# Recognizing a helix and a strand on a UPF0102 protein

A surface that mixes leucines and aromatic rings with arginines, amides and exposed backbone poses a double problem: a binder must cover the nonpolar groups while leaving the polar ones a partner or access to water. Here an antibody Fv meets such a surface on UPF0102 protein SAMN05660826_00223, from Thermosediminibacteraceae.

Target sequence: MERKKLGDMGEKYALDYLKANNYEIVKVNYRSRYGEIDIIAKENNTLVFIEVKTRTSDAFGRGMEAVDIRKQRKIRLVSLNFLNEYDEFVYNLRFDVIEIKMANGTLKELTHIINAF

Starting Fv: VH: QVQLQQSGPRLVRPSQTLSLTCAISGDSGSKIVLFWSWIRQSPSRGLEWLGRTFARNQGFNDYAVSVKSRITVNPDTSRNQFTLQLNSVTPEDTALYYCARADMVFGPVNYEYFEYWGQGTLVTVSS VL: QSALTQPASVSGSPGQSITISCTGTSSDVADDAPVNWYQQHPDKAPKVLLYENSKRASGVSSRFSGSKSGNTASLTISGLQAEDQADYHCSSTTNDYTAVFGGGTKLTVL

The predicted pose of the binder on its target:
């Protein structure tokens, strides 16, 4: 499966999960000069910035994969650019990770890590 | 007009925690992205940025590498205040401490500058 | 050592022009990061003078001007006056997008 199609499928699964769990999708694939945020969603009074990680097979043996520190800083910086444009005042901010495990082009497992960083 | 008023003890013993408070008044709250910051000054190091917290939101703090293991900056948005806690102080932490409001400017390169400063608190770390 | 280097002191006579440099000496400060300048009189908090290399803060005299070329920024004070005697600090932005200050420059008006 092409890497782009796999990434697009992972984001679709993440969006469907979020909608099913009463998140309001605010923005997808938000870009600034510092990088991208995959999904920006709202849960009640919390604005949630979400990194989606899609991977295939447990054959690589990683188990649990964290967002590295440089990526975390870039996501935080990009979130400031978004907040500067956002017209609604939100008291709580949160940074989550959604990990999508794929096998043979299908979803095997979805893990939502709340307050990942 | 925005005013920052500092309070806290001026003498701290080595190994204790330095704790300062900054109260902010006169801020209309018109800007969305603002940071409340602590900066200290000593003859040997000049001005030294210590850290910041997001003025109106929780969950967004940045700290200088030199103090990152010892510092906490806590907002109290309900009282329009924020605190500095610096753990395990030594005489090298003796300095004039300022709170400041940092305005973030968004453009080709995002940057901040400090338009409003507190009056300064000289903290001596000595036995 | 600071990532921004300033001369420790400069001096000039009333009516002259002087220039204070601020040079990025660390890979942690990007060449395209803007430089800000603060004036600090004795026993007072710093006051923003210039931001974004050359823009004057509200109420700042046009005698104060700034420029940046490569990794070196300059603050120029023309028509030097006795009240310009103060400490001058530059600041910029690290690669981690937080503030950093130069070591400061003491200006003496002779």
């Amino acid at each position: 499966m092409e890497r782009k199609k796999l990434g697009d499928m992972g984001e679709k699964y993440a969006l469907d999960y979020l909608k099913a769990n009463n998140y309001e999708i605010v923005k997808v694939n938000y870009r600034s000069r510092y990088g991208e945020i995959d999904i920006i969603a709202k849960e009640n009074n919390t604005l949630v910035f979400i990194e989606v990680k899609t991977r295939t097979s447990d054959a690589f043996g990683r188990g649990m994969e964290a967002v590295d520190i440089r990526k975390q800083r870039k996501i935080r910086l990009v979130s400031l650019n978004f907040l500067n444009e956002y017209d609604e005042f939100v008291y709580n901010l949160r940074f989550d990770v959604i990990e999508i495990k794929m096998a043979n082009g299908t979803l095997k497992e979805l893990t939502h890590i709340i307050n990942a960083f | 007009q925005v005013q920052l008023q500092q309070s806290g003890p001026r003498l701290v013993r080595p190994s204790q925690t330095l704790s300062l408070t900054c109260a902010i008044s006169g801020d209309s709250g018109s800007k969305i992205v603002l940071f409340w910051s602590w900066i200290r000054q000593s003859p040997s190091r000049g001005l030294e940025w210590l850290g910041r917290t997001f003025a109106r939101n929780q969950g967004f703090n940045d700290y200088a590498v030199s103090v990152k293991s010892r510092i906490t900056v806590n907002p109290d948005t309900s009282r329009n205040q924020f605190t500095l806690q610096l753990n395990s102080v030594t005489p090298e932490d003796t300095a004039l401490y300022y709170c400041a409001r940092a305005d973030m400017v968004f453009g080709p390169v995002n940057y901040e500058y400090f338009e409003y400063w507190g009056q300064g608190t000289l903290v001596t770390v000595s036995s | 050592q600071s990532a921004l280097t300033q001369p420790a002191s400069v001096s000039g006579s009333p009516g002259q022009s002087i220039t204070i440099s601020c040079t990025g000496t660390s890979s942690d400060v990007a060449d395209d990061a803007p430089v800000n300048w603060y004036q600090q009189h004795p026993d007072k908090a710093p006051k923003v003078l210039l931001y974004e290399n050359s823009k004057r803060a509200s109420g700042v005299s046009s005698r104060f001007s700034g420029s940046k070329s490569g990794n070196t920024a300059s603050l120029t004070i023309s028509g030097l006056q006795a009240e310009d005697q103060a400490d001058y600090h530059c600041s910029s932005t690290t690669n981690d997008y937080t503030a950093v200050f130069g070591g400061g420059t003491k200006l003496t008006v002779l």

The structures and outcomes below are computed predictions, plausible but untested by experiment. Binder residues are marked HC (heavy chain) or LC (light chain), and target residues have no prefix. Numbering is sequential along each chain and follows no antibody scheme.

The site comprises a helical face running from R73 to N84, a strand bearing N92, L93 and F95, and the loop residues R33, Y34, V90 and Y91. Each step makes one or two swaps in the parent, the best design so far.

## 1. HC M104→W and HC N110→E

These swaps are predicted to impair binding, and the parent stays. In CDR-H3, HC N110 rests against Y34, hydrogen-bonds to it through the backbone and also bonds to N81, while HC M104 has no lasting contact. The variant cannot be placed reliably on the target, so neither the added bulk nor the new charge can be singled out.

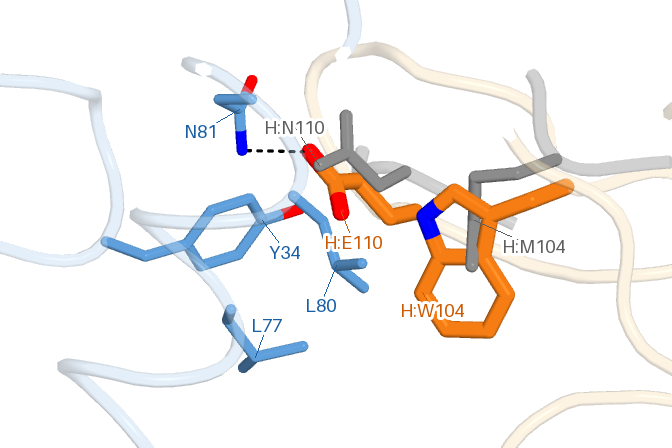
HC N110→E and HC M104→W near Y34, L77, L80 and N81, with old side chains gray, new ones orange and target residues blue. Here and below, any dashes link polar atoms that lie close in one sampled model; the description keeps to bonds found in a majority of the models.

## 2. HC V109→N and LC D96→L

Placed in the parent, this pair shifts predicted binding sharply for the worse and is dropped. Beforehand, HC V109 only grazes R33 and Y34, and LC D96 in CDR-L3 grazes R73. Such light contacts do not explain the loss, and the variant's binding geometry is uncertain.

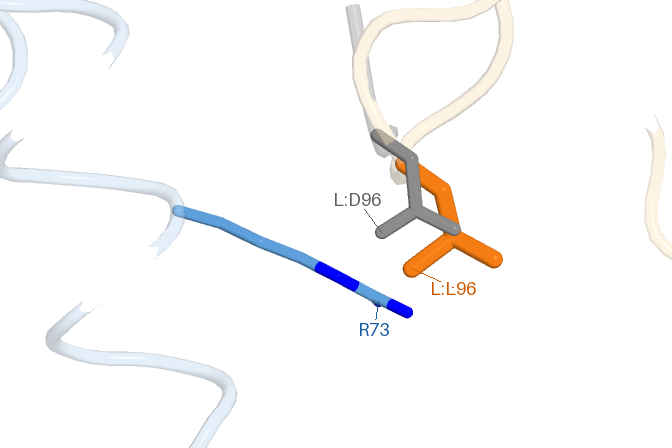
LC D96→L beside R73, with the variant superimposed on the parent's pose.

## 3. HC N57→I and HC N110→P

After these swaps, predicted affinity is much higher, and the variant becomes the parent. In CDR-H2, HC N57 touches only L93, whereas isoleucine spans V90, N92 and L93. HC P110 gives up the asparagine's hydrogen bonds and lies against Y34 and L77. Nonpolar side chains plausibly suit both patches, though their contributions cannot be separated.

Elsewhere, HC Q58 gains a backbone-to-backbone bond with L93, HC F54 reaches L80, and the backbone bond to R76 passes from HC G59 to HC N61. HC P108 loses its bond to R33, and LC Y97 leaves Y34.

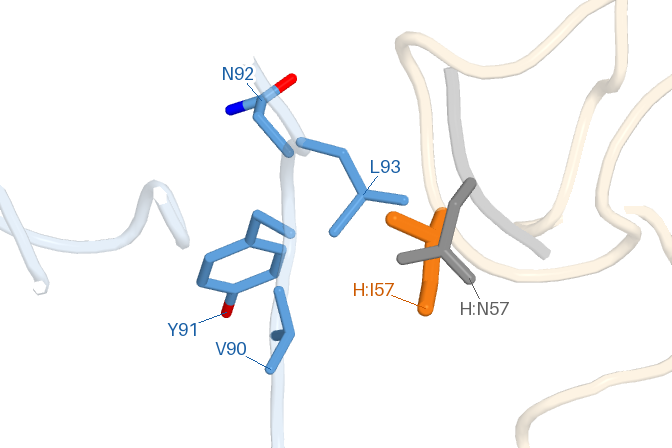
HC N57→I with V90, Y91, N92 and L93.

## 4. HC F54→L

With this swap on the binder, modelled binding is up, and leucine is carried forward. The CDR-H2 phenylalanine contacts L80, L83 and L93, while leucine keeps only L80. The contacts alone do not explain the gain; perhaps a smaller side chain lets its neighbors settle between helix and strand.

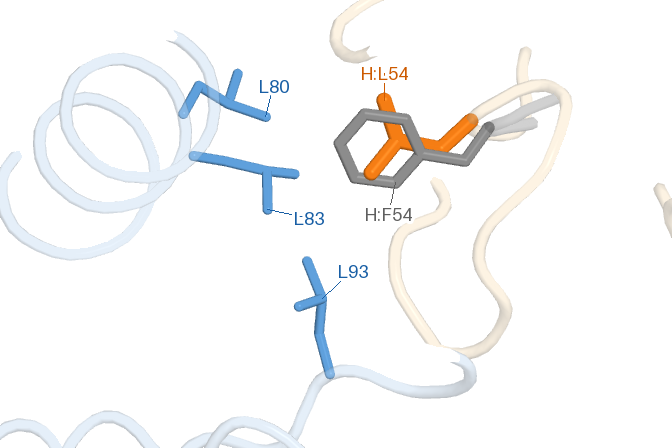
HC F54→L with L80, L83 and L93.

## 5. HC G59→P and HC F106→R

Assessed against the target, this variant shows a large loss in predicted affinity and is set aside. HC F106 in CDR-H3 covers Y34, L80, N81 and N84, and its backbone bonds to Y34. Arginine offers only a hydrogen bond to the backbone of N84. HC G59 brushes N92 and L93, but proline makes no stable contact.

HC I32 also leaves L83, and the backbone bonds from HC Q58 to Y91 and HC N61 to R76 disappear. Lost aromatic packing, a constrained CDR-H2 backbone or both could be responsible.

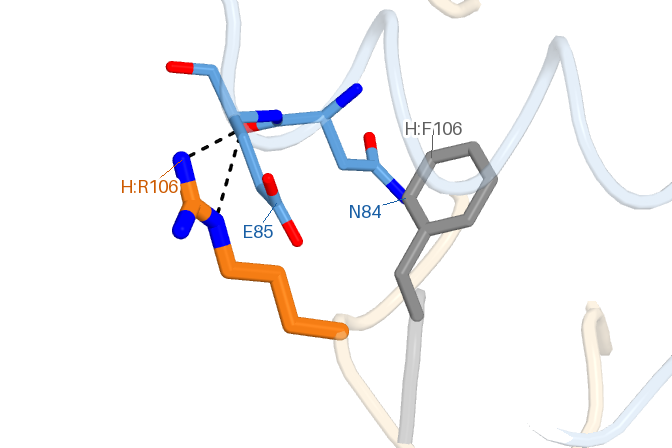
HC F106→R near N84 and E85, with the parent superimposed on the variant's pose.

## 6. HC Q58→S and LC D96→I

These swaps are expected to make no real difference to binding, so the parent stands. HC S58 loses glutamine's packing against Y91 and N92 but retains the backbone bonds with Y91 and L93, which need no particular side chain. LC I96 still touches R73 without aspartate's salt bridge, suggesting that the ion pair adds little.

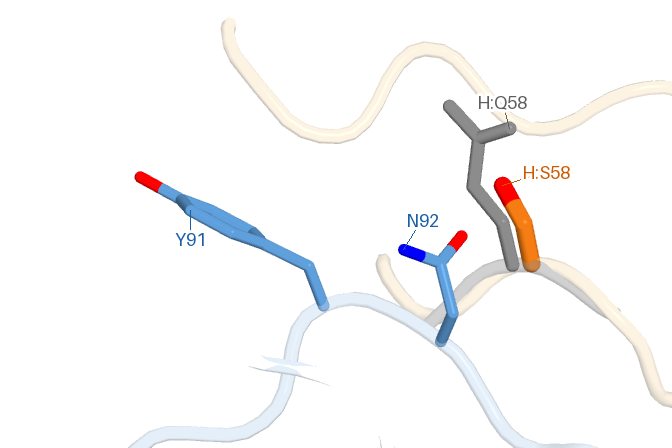
HC Q58→S with Y91 and N92.

## 7. HC V33→I and HC Q58→S

After this pair, computed affinity is about the same, and neither swap is kept. HC V33 in CDR-H1 meets L80, L83 and N84, while isoleucine meets only L83 and N84. HC S58 again preserves the backbone pairing. HC I32 loses L83 and HC F106 loses its bond to Y34, at no evident net cost.

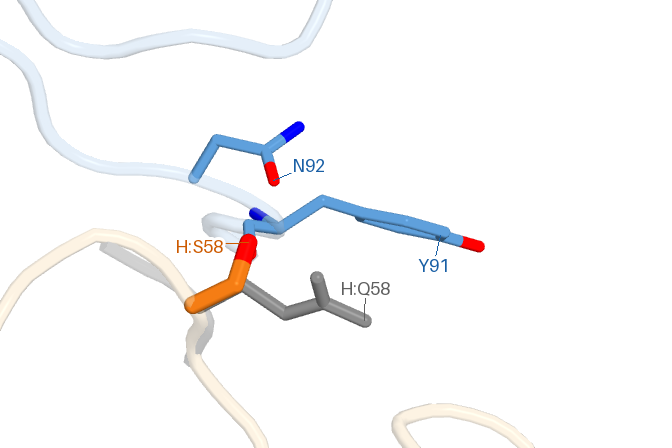
HC Q58→S beside Y91 and N92.

## 8. HC Q58→S and LC N95→D

Introduced into the parent, these swaps leave predicted binding roughly where it was and are not retained. HC S58 keeps the backbone bonds and trades glutamine's packing for a hydrogen bond to N92, while HC I32 loses L83. LC D95, like the asparagine, only skims R73, so its charge gains no salt bridge.

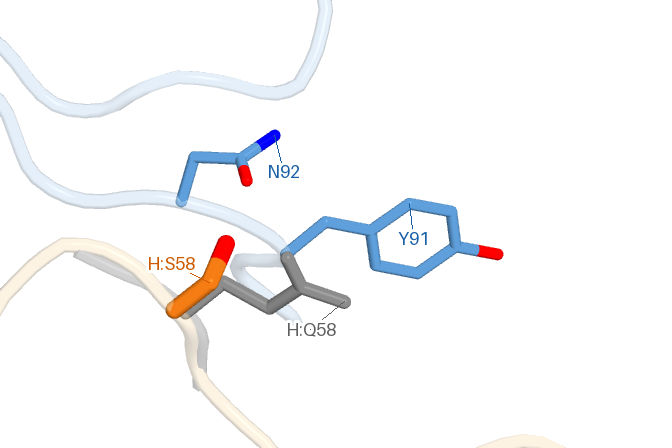
HC Q58→S alongside Y91 and N92.

## 9. HC I57→L and HC G59→Y

With these swaps, modelled binding is down against the parent, which stays. HC I57 contacts L83, V90, N92 and L93, and leucine shifts to V90, Y91 and L93. HC Y59 packs against N92 and L93, which glycine only brushes, and bonds to the L93 backbone.

Although HC I32 gains V90, HC L54 loses L80 and HC Q58 loses its backbone pairing with Y91 and L93. The new contacts seem to displace a more valuable arrangement.

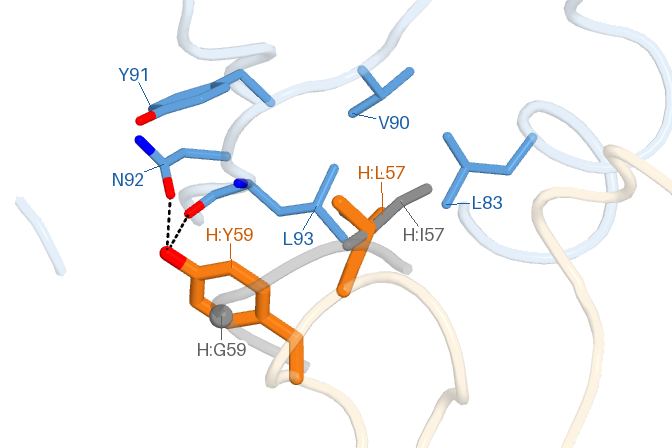
HC I57→L and HC G59→Y with L83, V90, Y91, N92 and L93.

## 10. HC V33→F and HC N61→Q

This variant registers a loss in predicted affinity and is dropped. HC F33 touches the same L80, L83 and N84 as valine, and HC Q61 retains the backbone bond to R76.

The changes lie elsewhere. HC Y63, HC K68 and LC D96 gain contacts with R73, I69 and R70 respectively, while HC I32, HC I57 and HC M104 lose L83, V90 and L80. The larger ring may nudge the Fv along the helix, but the pair does not isolate it.

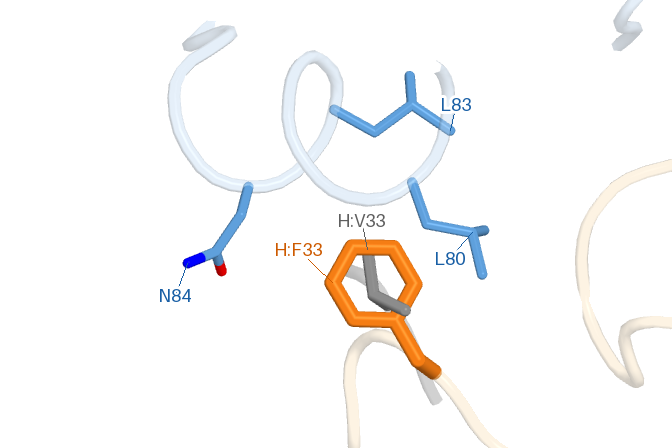
HC V33→F with L80, L83 and N84.

## 11. LC Y97→I

This swap is predicted to make little difference to binding, and tyrosine stays. The CDR-L3 ring rests on L77, which isoleucine scarcely reaches, so this contact appears to contribute little.

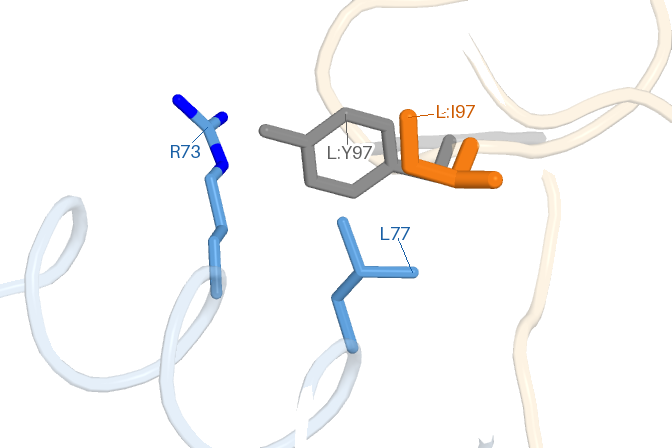
LC Y97→I with R73 and L77.

## 12. HC N61→W and HC G107→F

After these swaps, expected affinity is essentially unchanged, and so is the parent. HC W61 maintains the backbone bond to R76. HC F107 loses glycine's backbone bond to Y34 and merely grazes that residue, while HC F106 gains L77. Neither added ring finds substantial packing on the target.

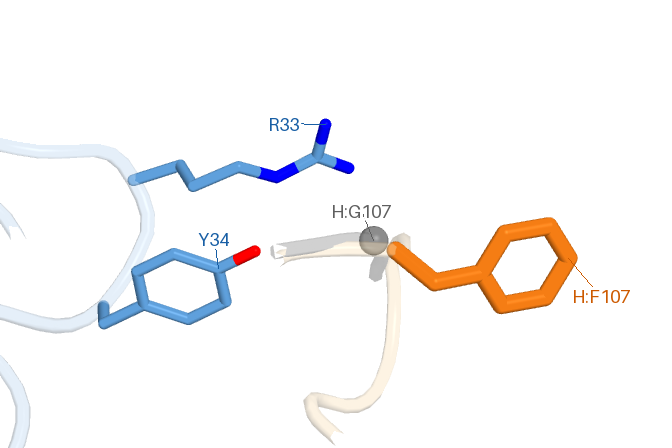
HC G107→F with R33 and Y34.

## 13. HC Q58→I and LC Y97→D

Placed in the parent, this pair leaves computed binding about level and is not adopted. HC I58 reproduces glutamine's backbone bonds and its packing against Y91 and N92. LC D97 exchanges contact with L77 for a salt bridge to R73, which also gains a bond from the LC N95 backbone. Extra polar contacts at R73 bring no apparent net benefit.

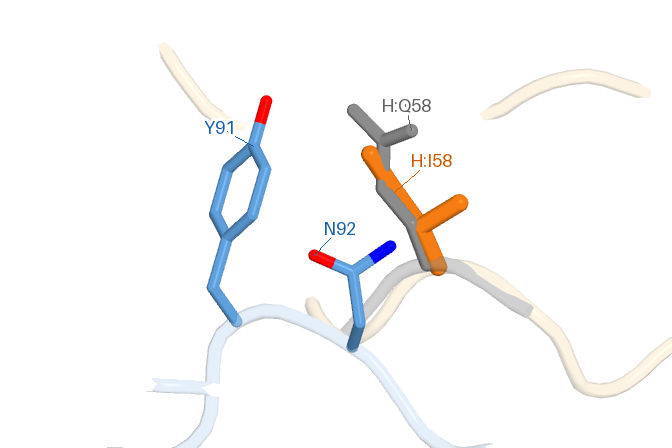
HC Q58→I with Y91 and N92.

## 14. HC I32→G and HC Q58→R

With these swaps on the binder, predicted binding rises, and both enter the parent. In CDR-H1, HC I32 lies against L83, whereas glycine only brushes N84. HC R58 keeps the backbone pairing without glutamine's packing and forms no salt bridge. HC L54 now reaches L93. Removing bulk may allow a closer fit, but neither swap is tested alone.

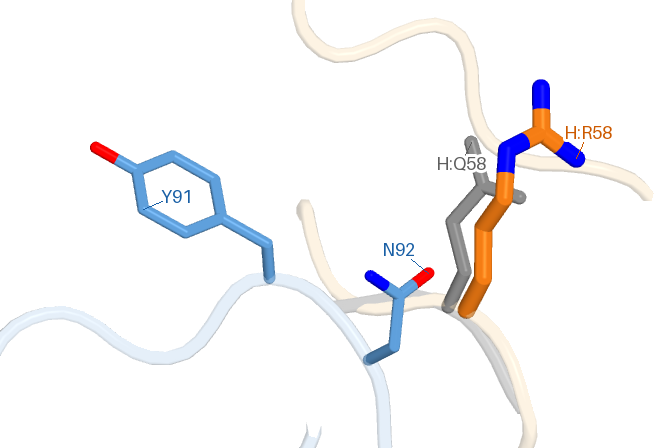
HC Q58→R with Y91 and N92.

## 15. HC F60→W and HC G107→N

Modelled against the target, this variant loses affinity, and the parent stands. HC W60 in CDR-H2 contacts R76, L80, L93 and F95, just as phenylalanine does. HC N107 loses glycine's backbone bond to Y34 and only skims R33. HC L54 also loses L93, and HC F106 its packing on Y34.

Because step 12 tolerates losing the same glycine, crowding by tryptophan is a reasonable suspicion, though asparagine may carry its own cost.

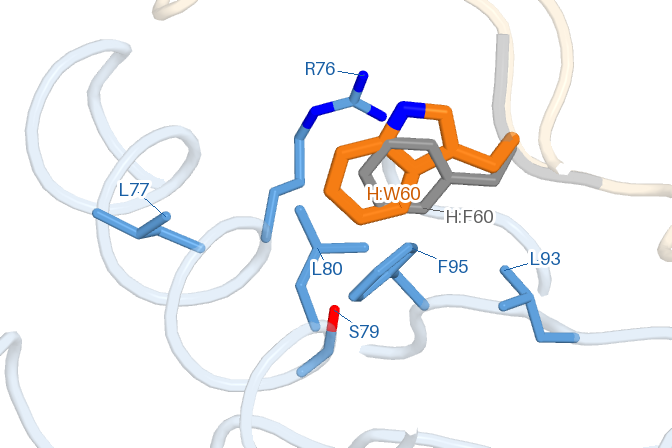
HC F60→W with R76, L77, S79, L80, L93 and F95.

## What the target asks of a binder

The best design comes from step 14 and carries HC I32→G, HC F54→L, HC N57→I, HC Q58→R and HC N110→P. Its predicted binding is far better than that of the starting Fv.

Final Fv: VH: QVQLQQSGPRLVRPSQTLSLTCAISGDSGSKGVLFWSWIRQSPSRGLEWLGRTLARIRGFNDYAVSVKSRITVNPDTSRNQFTLQLNSVTPEDTALYYCARADMVFGPVPYEYFEYWGQGTLVTVSS VL: QSALTQPASVSGSPGQSITISCTGTSSDVADDAPVNWYQQHPDKAPKVLLYENSKRASGVSSRFSGSKSGNTASLTISGLQAEDQADYHCSSTTNDYTAVFGGGTKLTVL

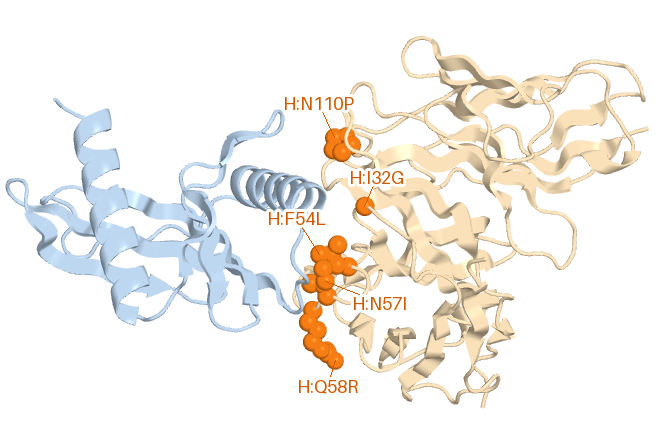
The final complex, with the target pale blue, the binder pale orange and side chains that differ from the start as orange spheres.

The predictions favor closely fitted nonpolar cover over L80 and L93. HC V33, HC F35 and HC M104 meet the helix, HC L54 and HC F60 bridge helix and strand, and branched HC I57 spans V90, N92 and L93. Around Y34, they favor an aromatic ring at HC 106 and proline at HC 110. Only the benefit of HC L54 is isolated by a single swap.

The favored designs also pair the backbone of HC 58 with Y91 and L93, an arrangement that accepts varied side chains. R76 is met by the HC N61 backbone and a salt bridge from HC D62, while light-chain contacts with R73 and L77 appear more negotiable.

The predictions caution against larger rings at HC 33 and HC 60, replacing HC G59, and charges at HC 106 or HC 110, although each warning comes from paired swaps. They also disfavor HC V109→N combined with LC D96→L. Overall, they favor preserving the fit and backbone pairing over simply adding contacts.